# Side-chain replacements in a nanobody against a bacterial YCII-related protein

The nanobody covered a surface of a bacterial YCII-related domain-containing protein made of helices, a neighbouring strand and their adjoining loops. Every structure and outcome here is an in silico prediction, with binding judged from the modelled interface rather than measured.

Target: MLYVLHAYDFTDEQALDRRLAARPHHFEGARQLKANGHFVMGGALLSPEGTMIGSMMVVDFEHEQALRQWLDAEPYVTGQVWEKIDIKPFRQADI

Starting nanobody: QVQLQESGGGLVQAGGSLRLSCAVSGSLSSFVNVGWYRQAPGKQREFVASIDSAGTGIYRDSVKGRFTISRDNAKNTVYLQMNSLKPEDTAVYYCNARRIVYDGGFYLAAYWGQGTQVTVSS

Predicted structure:
């Protein structure tokens, strides 16, 4: 099952510092997802001024339980980088 | 309904110590993290510290080495030990707890306490 994630960062003065501290672990996690066939695409959401304000990811998991287990350990979740997350089941258009 | 109850605030002289507690209703292990934010009058709320389910703490730079966050799963309580307090630490301290919930999709729900006042006099 494909899932689309939209996440938005905290906006306090220390939020970017936390994102930068968590980023190496986040990238290692994303590389592992890709190697295991769970990562479809993703990247940073930007403000009009080009600053990072969040993330978008499309991931592929067999079960909701596997998705939850991944999120519970996600460095941007545990590291207080993402303030809000919305995840929906996703069907790619066939075009 | 999740309830967060803060305690341990008060008035203390500079250089002193306080220990804040945040008692969480239900199981503390159901949260991906529990932490502390603070807000001084006329200022934005700012991150102080957070502890995840594995017991790993993160801190704002200005409190590293002075503040220690810890958790007691048996008591469903998170503690903030505040040492070497400075007048700049004066604020209302808010407990924050976050977990993954399902409501037509997965989202990260956040819960806040009412706050506890910390006042550091010179």
């Amino acid at each position: 099952m494909l899932y689309v994630l939209h996440a938005y960062d905290f906006t306090d003065e220390q939020a970017l510092d936390r994102r930068l501290a968590a980023r190496p672990h986040h990238f290692e996690g994303a590389r592992q997802l890709k190697a295991n066939g769970h990562f479809v695409m993703g990247g940073a959401l930007l403000s009009p001024e080009g600053t990072m304000i969040g993330s978008m990811m499309v991931v592929d998991f067999e079960h909701e339980q596997a998705l939850r287990q991944w999120l519970d350990a996600e460095p941007y979740v545990t590291g207080q980088v993402w303030e809000k997350i919305d995840i929906k089941p996703f069907r790619q258009a066939d075009i | 309904q999740v309830q967060l109850q803060e305690s341990g605030g008060g008035l203390v002289q500079a250089g002193g110590s306080l220990r804040l507690s945040c008692a969480v209703s239900g199981s503390l292990s159901s949260f991906v993290n529990v932490g502390w934010y603070r807000q001084a009058p006329g200022k934005q709320r700012e991150f102080v510290a957070s502890i995840d389910s594995a017991g790993t703490g993160i801190y704002r730079d200005s409190v590293k080495g002075r503040f220690t966050i810890s958790r007691d799963n048996a008591k469903n309580t998170v503690y903030l030990q505040m040492n070497s307090l400075k007048p700049e630490d004066t604020a209302v301290y808010y407990c924050n707890a976050r977990r993954i919930v399902y409501d037509g999709g997965f989202y990260l729900a956040a819960y806040w306490g009412q706050g506890t006042q910390v006042t550091v006099s010179s």

Residues are numbered sequentially along each chain, not by an antibody scheme. Each step altered the parent sequence, the best nanobody so far, and was compared with it.

## 1. Arg98→Lys/Leu108→Asp

In the nanobody's CDR3, Arg98 lay against target Phe10 and hydrogen-bonded to Gln80 and the Trp82 backbone. Leu108 contacted target Ile85 through both side chain and backbone. The variant scored below the parent sequence and could not be placed reliably. Lysine's more limited hydrogen bonding or a charge beside Ile85 may have been responsible.

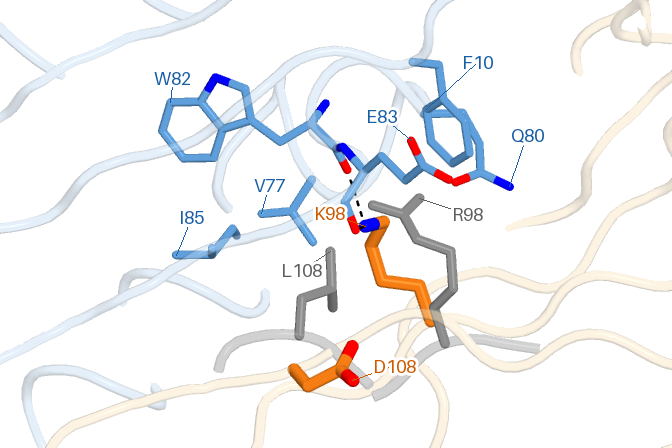
Arg98→Lys/Leu108→Asp near Phe10, Gln80, Trp82 and Ile85, with old side chains gray, new ones orange and target residues blue. Dashes in these pictures mark polar contacts in a single prediction; the text goes by what most predictions agree on, which may be fewer bonds.

## 2. Asp52→Ser/Ile100→Leu

Asp52 in CDR2 rested on target Thr78, while Ile100 in CDR3 touched target Arg68 and Leu71. The pair was predicted to impair binding. Both new side chains kept those contacts, but position 100 lost its backbone hydrogen bond to Arg68, perhaps because leucine's different branching shifted the loop.

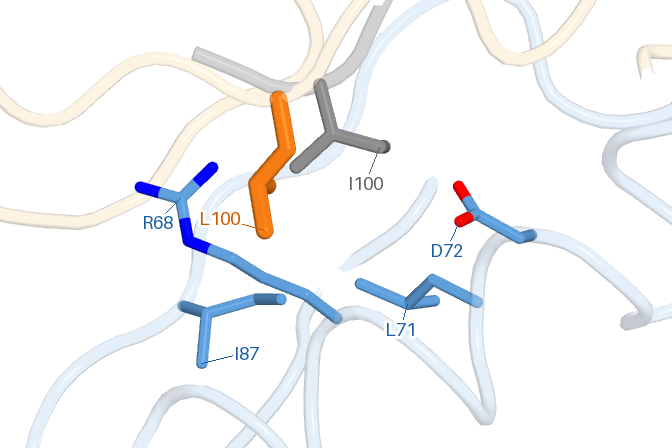
Ile100→Leu beside target Arg68 and Leu71.

## 3. Asp52→Asn/Arg98→Glu

These replacements altered the residue on target Thr78 and the arginine spanning target Phe10, Gln80 and Trp82. The modelled interface deteriorated, leaving no dependable pose. Glutamate cannot donate arginine's hydrogen bonds, although Asn52 may also have contributed.

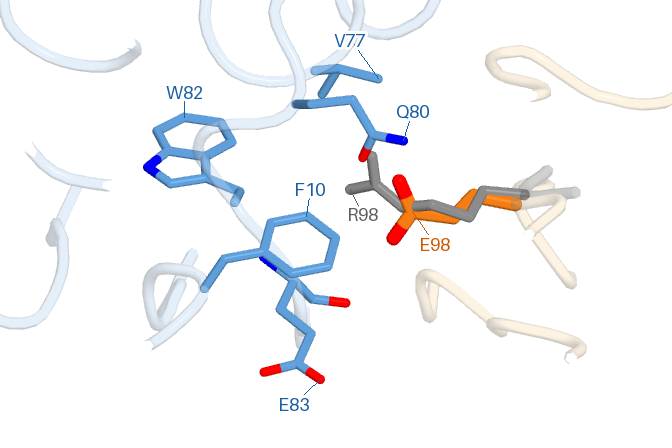
Arg98→Glu near target Phe10, Gln80 and Trp82.

## 4. Asn33→Phe/Gly105→Met

Asn33 in CDR1 hydrogen-bonded to target Gln80 and the Val77 backbone; Gly105 in CDR3 only grazed target Ile87 and Lys88. The changes were expected to hurt, and the binding position became uncertain. Phenylalanine lacks asparagine's polar groups, and either larger side chain could have crowded the interface.

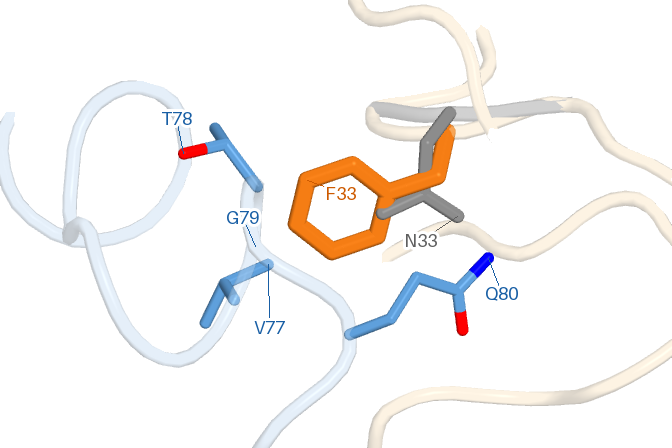
Asn33→Phe, overlaid on the parent's pose, near target Val77 and Gln80.

## 5. Asn33→Ser/Gly104→Asp

Asn33, which bridged target Val77 and Gln80, was replaced along with CDR3's Gly104, which brushed target Lys88. This variant scored below the parent sequence. Asp104 gained a backbone hydrogen bond to Lys88. Ser33 still bonded to Gln80 but was apparently too short to reach Val77.

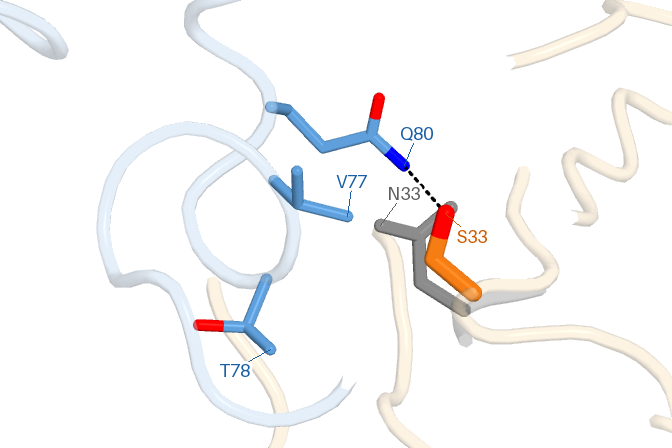
Asn33→Ser beside target Val77 and Gln80.

## 6. Ser53→Arg/Gly105→Thr

Ser53 in CDR2 had no lasting target contact, and Gly105 sat loosely beside target Ile87 and Lys88. Together the replacements were predicted to improve binding, and both were carried forward. Arg53 formed a salt bridge with target Asp72, and Thr105 hydrogen-bonded to the Ile87 backbone. Either could explain the gain, since both put a nearly idle position to use.

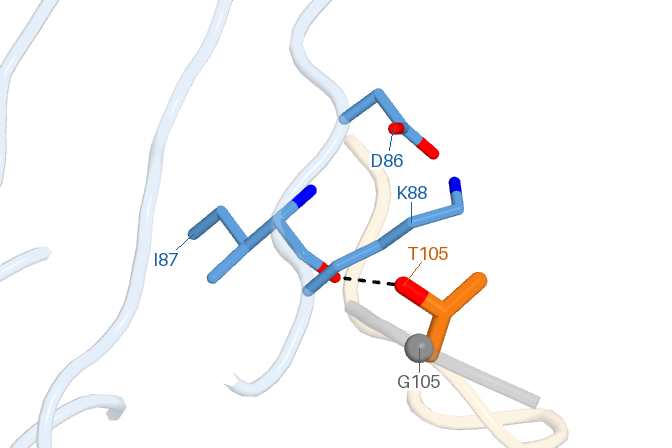
Gly105→Thr beside target Asp86, Ile87 and Lys88.

## 7. Asn96→Asp/Phe106→Arg

In CDR3, Asn96 scarcely reached target Gln80, whereas Phe106 lay across target Glu64, Leu67, Arg68 and Ile87. Predicted binding was essentially unchanged, so the parent sequence stayed. Asp96 remained marginal. Arg106 formed a salt bridge with Glu64 and touched Ile87 and Pro89, possibly offsetting the lost packing on Leu67 and Arg68.

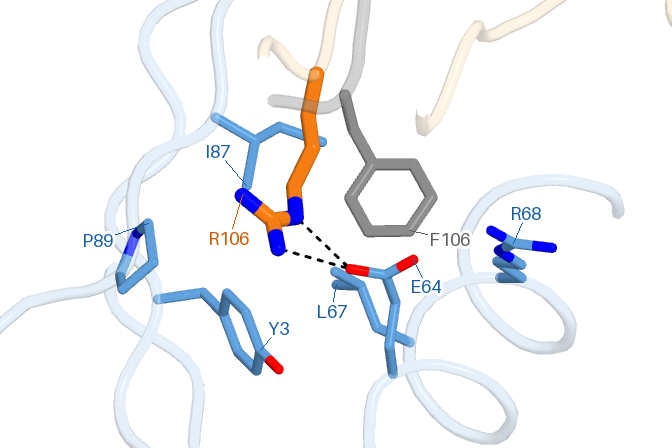
Phe106→Arg among target Glu64, Leu67, Arg68, Ile87 and Pro89.

## 8. Asp52→Asn/Ile100→Val

Asp52 touched target Thr78; Ile100 touched target Leu71 and bonded through its backbone to Arg68. The pair was predicted to destabilize the complex severely, and no reliable pose emerged. Valine may have underfilled the space at Leu71, but Asn52 had also been present when the pose was lost in step 3.

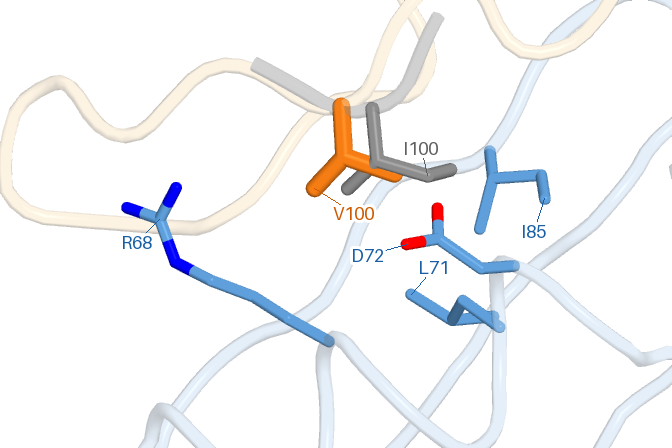
Ile100→Val near target Arg68 and Leu71.

## 9. Asp52→Leu/Ile58→Val

These CDR2 residues covered target Thr78 and Gly79, respectively. The variant scored far below the parent sequence and had no well-defined binding position. Leucine removed a charge and valine shortened a nonpolar contact, but their effects could not be separated.

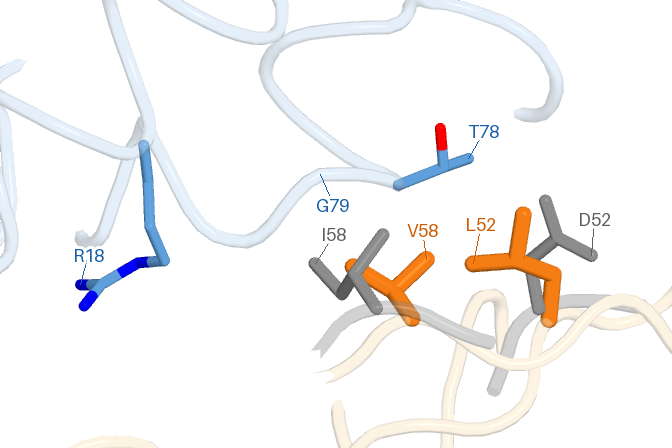
Asp52→Leu/Ile58→Val near target Thr78 and Gly79.

## 10. Ile58→Ser/Tyr107→Ser

Ile58 rested on target Gly79, and Tyr107 in CDR3 skimmed target Ile85. With the serines, the modelled interface deteriorated. Ser107 remained peripheral, Ser58 lost contact, and the nanobody's Phe47, Ser50 and Arg98 lost interactions with target Gln80. Isoleucine's bulk may have helped seat this loop of the target.

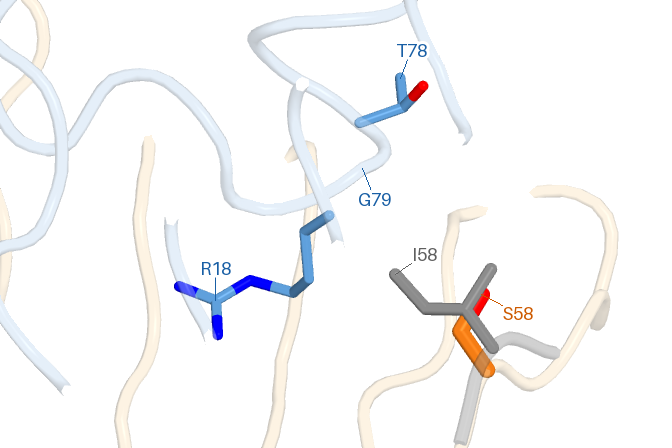
Ile58→Ser near target Thr78 and Gly79.

## 11. Phe106→Leu/Leu108→Glu

Phe106 spanned the target helix at Glu64, Leu67 and Arg68 and the strand at Ile87, while Leu108 lay on target Ile85. The replacements were expected to hurt. Leu106 kept Leu67 and Ile87 but lost the others, and Glu108 stayed on Ile85. Both made backbone hydrogen bonds to the strand, which seemingly did not compensate for a smaller side chain and a charge on nonpolar surface.

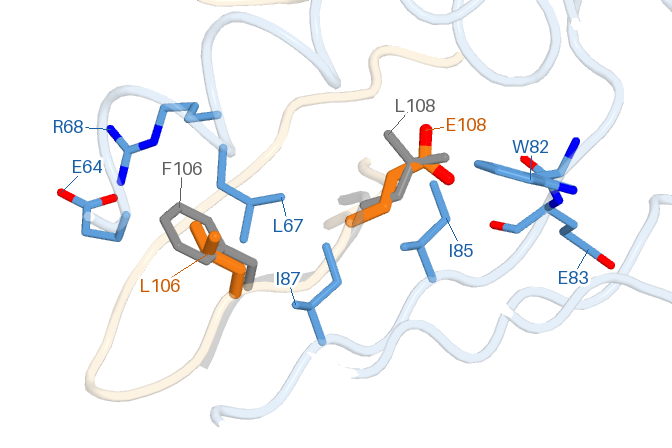
Phe106→Leu/Leu108→Glu near target Leu67, Arg68, Ile85 and Ile87.

## 12. Arg53→Phe/Phe106→Leu

Arg53 paired with target Asp72, and Phe106 bridged the target's helix and strand. Binding was predicted to be impaired. Phe53 hardly reached Asp72 and could form no salt bridge, while Leu106 again missed target Arg68. Either loss was a plausible cause.

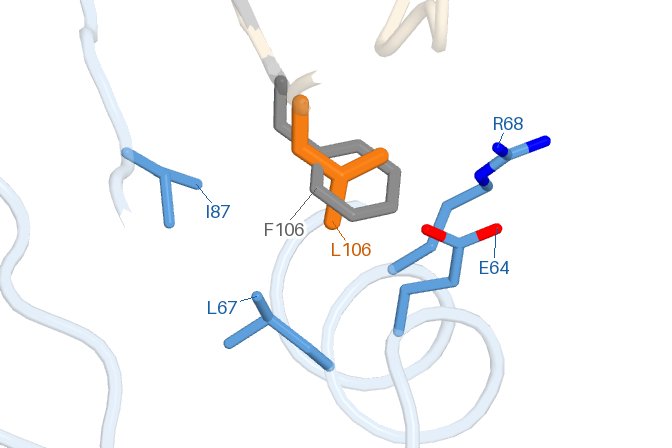
Phe106→Leu among target Glu64, Leu67, Arg68 and Ile87.

## 13. Asn96→Leu

Asn96 made only glancing contact with target Gln80. This single replacement was predicted to stabilize the complex and entered the parent sequence. Leu96 settled against target Phe10, although the nanobody's Arg98 lost its hydrogen bond to Gln80. Covering the aromatic ring with a nonpolar side chain probably supplied what asparagine and aspartate had not.

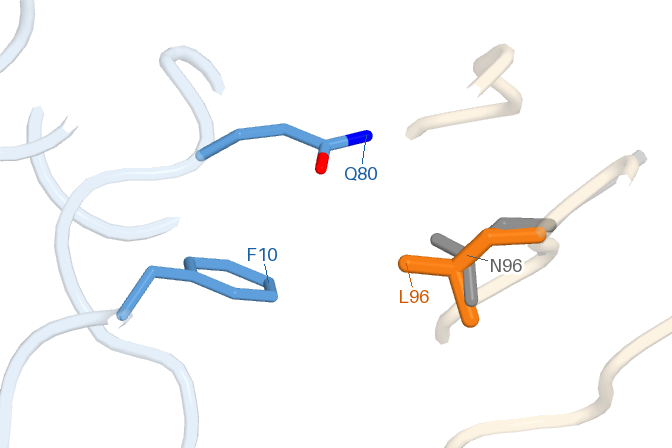
Asn96→Leu near target Phe10 and Gln80.

## 14. Tyr107→Gly/Leu108→Phe

Tyr107 lay at the fringe of target Ile85, and Leu108 sat directly on it. The modelled interface improved, and both replacements were retained. Phe108 spread across target Val77, Trp82, Glu83, Lys84 and Ile85, and framework Tyr37 gained a hydrogen bond to target Asp12. The broader packing was a likely cause, though Gly107, itself hardly in contact, may have helped the loop adjust.

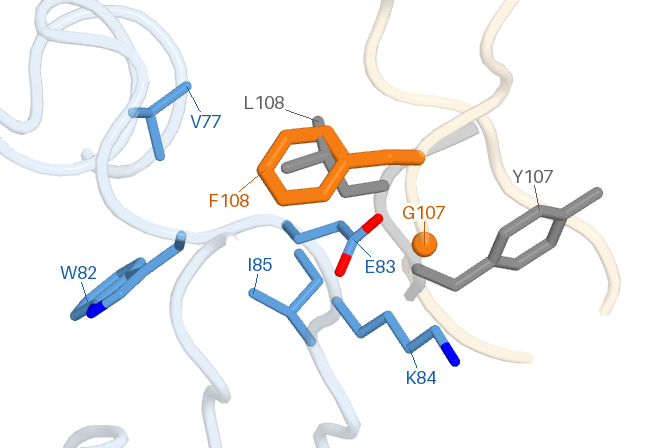
Tyr107→Gly/Leu108→Phe near target Val77 and Trp82 through Ile85.

## 15. Phe108→Tyr

Phe108 filled the patch formed by target Val77 and Trp82 through Ile85. Tyrosine scored below it. The new ring lost Trp82 and Lys84, and the nanobody's Tyr37 parted from target Asp12. The added hydroxyl probably fitted this snug site poorly and displaced the ring.

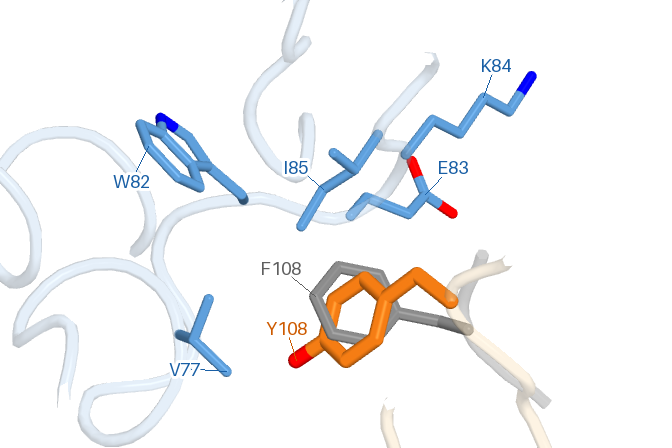
Phe108→Tyr beside target Val77, Trp82 and Ile85.

## 16. Phe106→Ser/Phe108→Asn

Phe106 covered target Glu64, Leu67, Arg68, Leu71 and Ile87, and Phe108 occupied the adjoining patch around Trp82. Replacing both was predicted to impair binding greatly. Ser106 merely brushed target Ile85. Asn108 touched Ile85 and hydrogen-bonded to the Glu83 and Ile85 backbone, apparently a poor substitute for the aromatic packing.

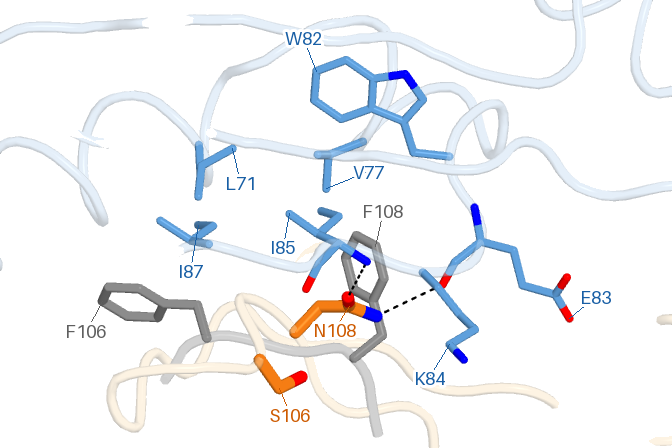
Phe106→Ser/Phe108→Asn near target Leu71, Trp82, Glu83, Ile85 and Ile87.

## What the predictions favored

The best design came from step 14 and carried Ser53→Arg/Asn96→Leu/Gly105→Thr/Tyr107→Gly/Leu108→Phe. It scored far above the starting nanobody, with a confidently modelled interface.

Final nanobody: QVQLQESGGGLVQAGGSLRLSCAVSGSLSSFVNVGWYRQAPGKQREFVASIDRAGTGIYRDSVKGRFTISRDNAKNTVYLQMNSLKPEDTAVYYCLARRIVYDGTFGFAAYWGQGTQVTVSS

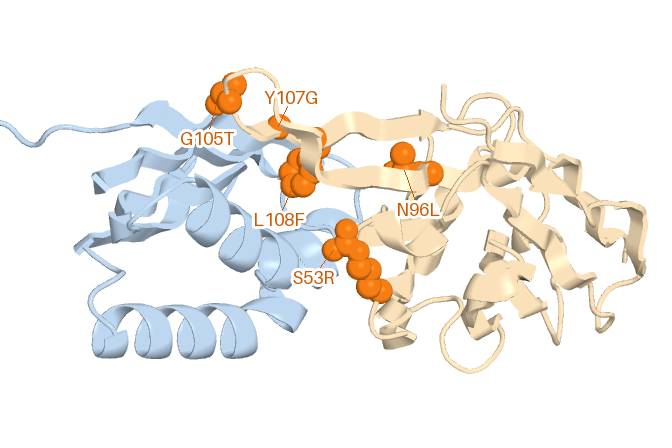
The final complex, with the target pale blue, the nanobody pale orange and side chains differing from the start as orange spheres.

The predictions favored nonpolar coverage of the target by CDR3: leucine at 96 on Phe10, isoleucine at 100 on Leu71, and phenylalanine at 108 near Trp82 and Ile85. Position 106 suited a large side chain between helix and strand, either phenylalanine or, in one paired test, arginine. In CDR2, Ile58 covered target Gly79.

The favored polar contacts were nanobody Arg53 with target Asp72, Thr105 with the Ile87 backbone, and Asn33 and Arg98 with the backbone from Val77 to Trp82.

The predictions argued directly against tyrosine at 108. They also disfavored variants that shrank 58 or 106, put an acidic or small polar residue at 108, or replaced Asn33, Asp52, Arg53, Arg98 or Ile100, although those changes were tested only in pairs.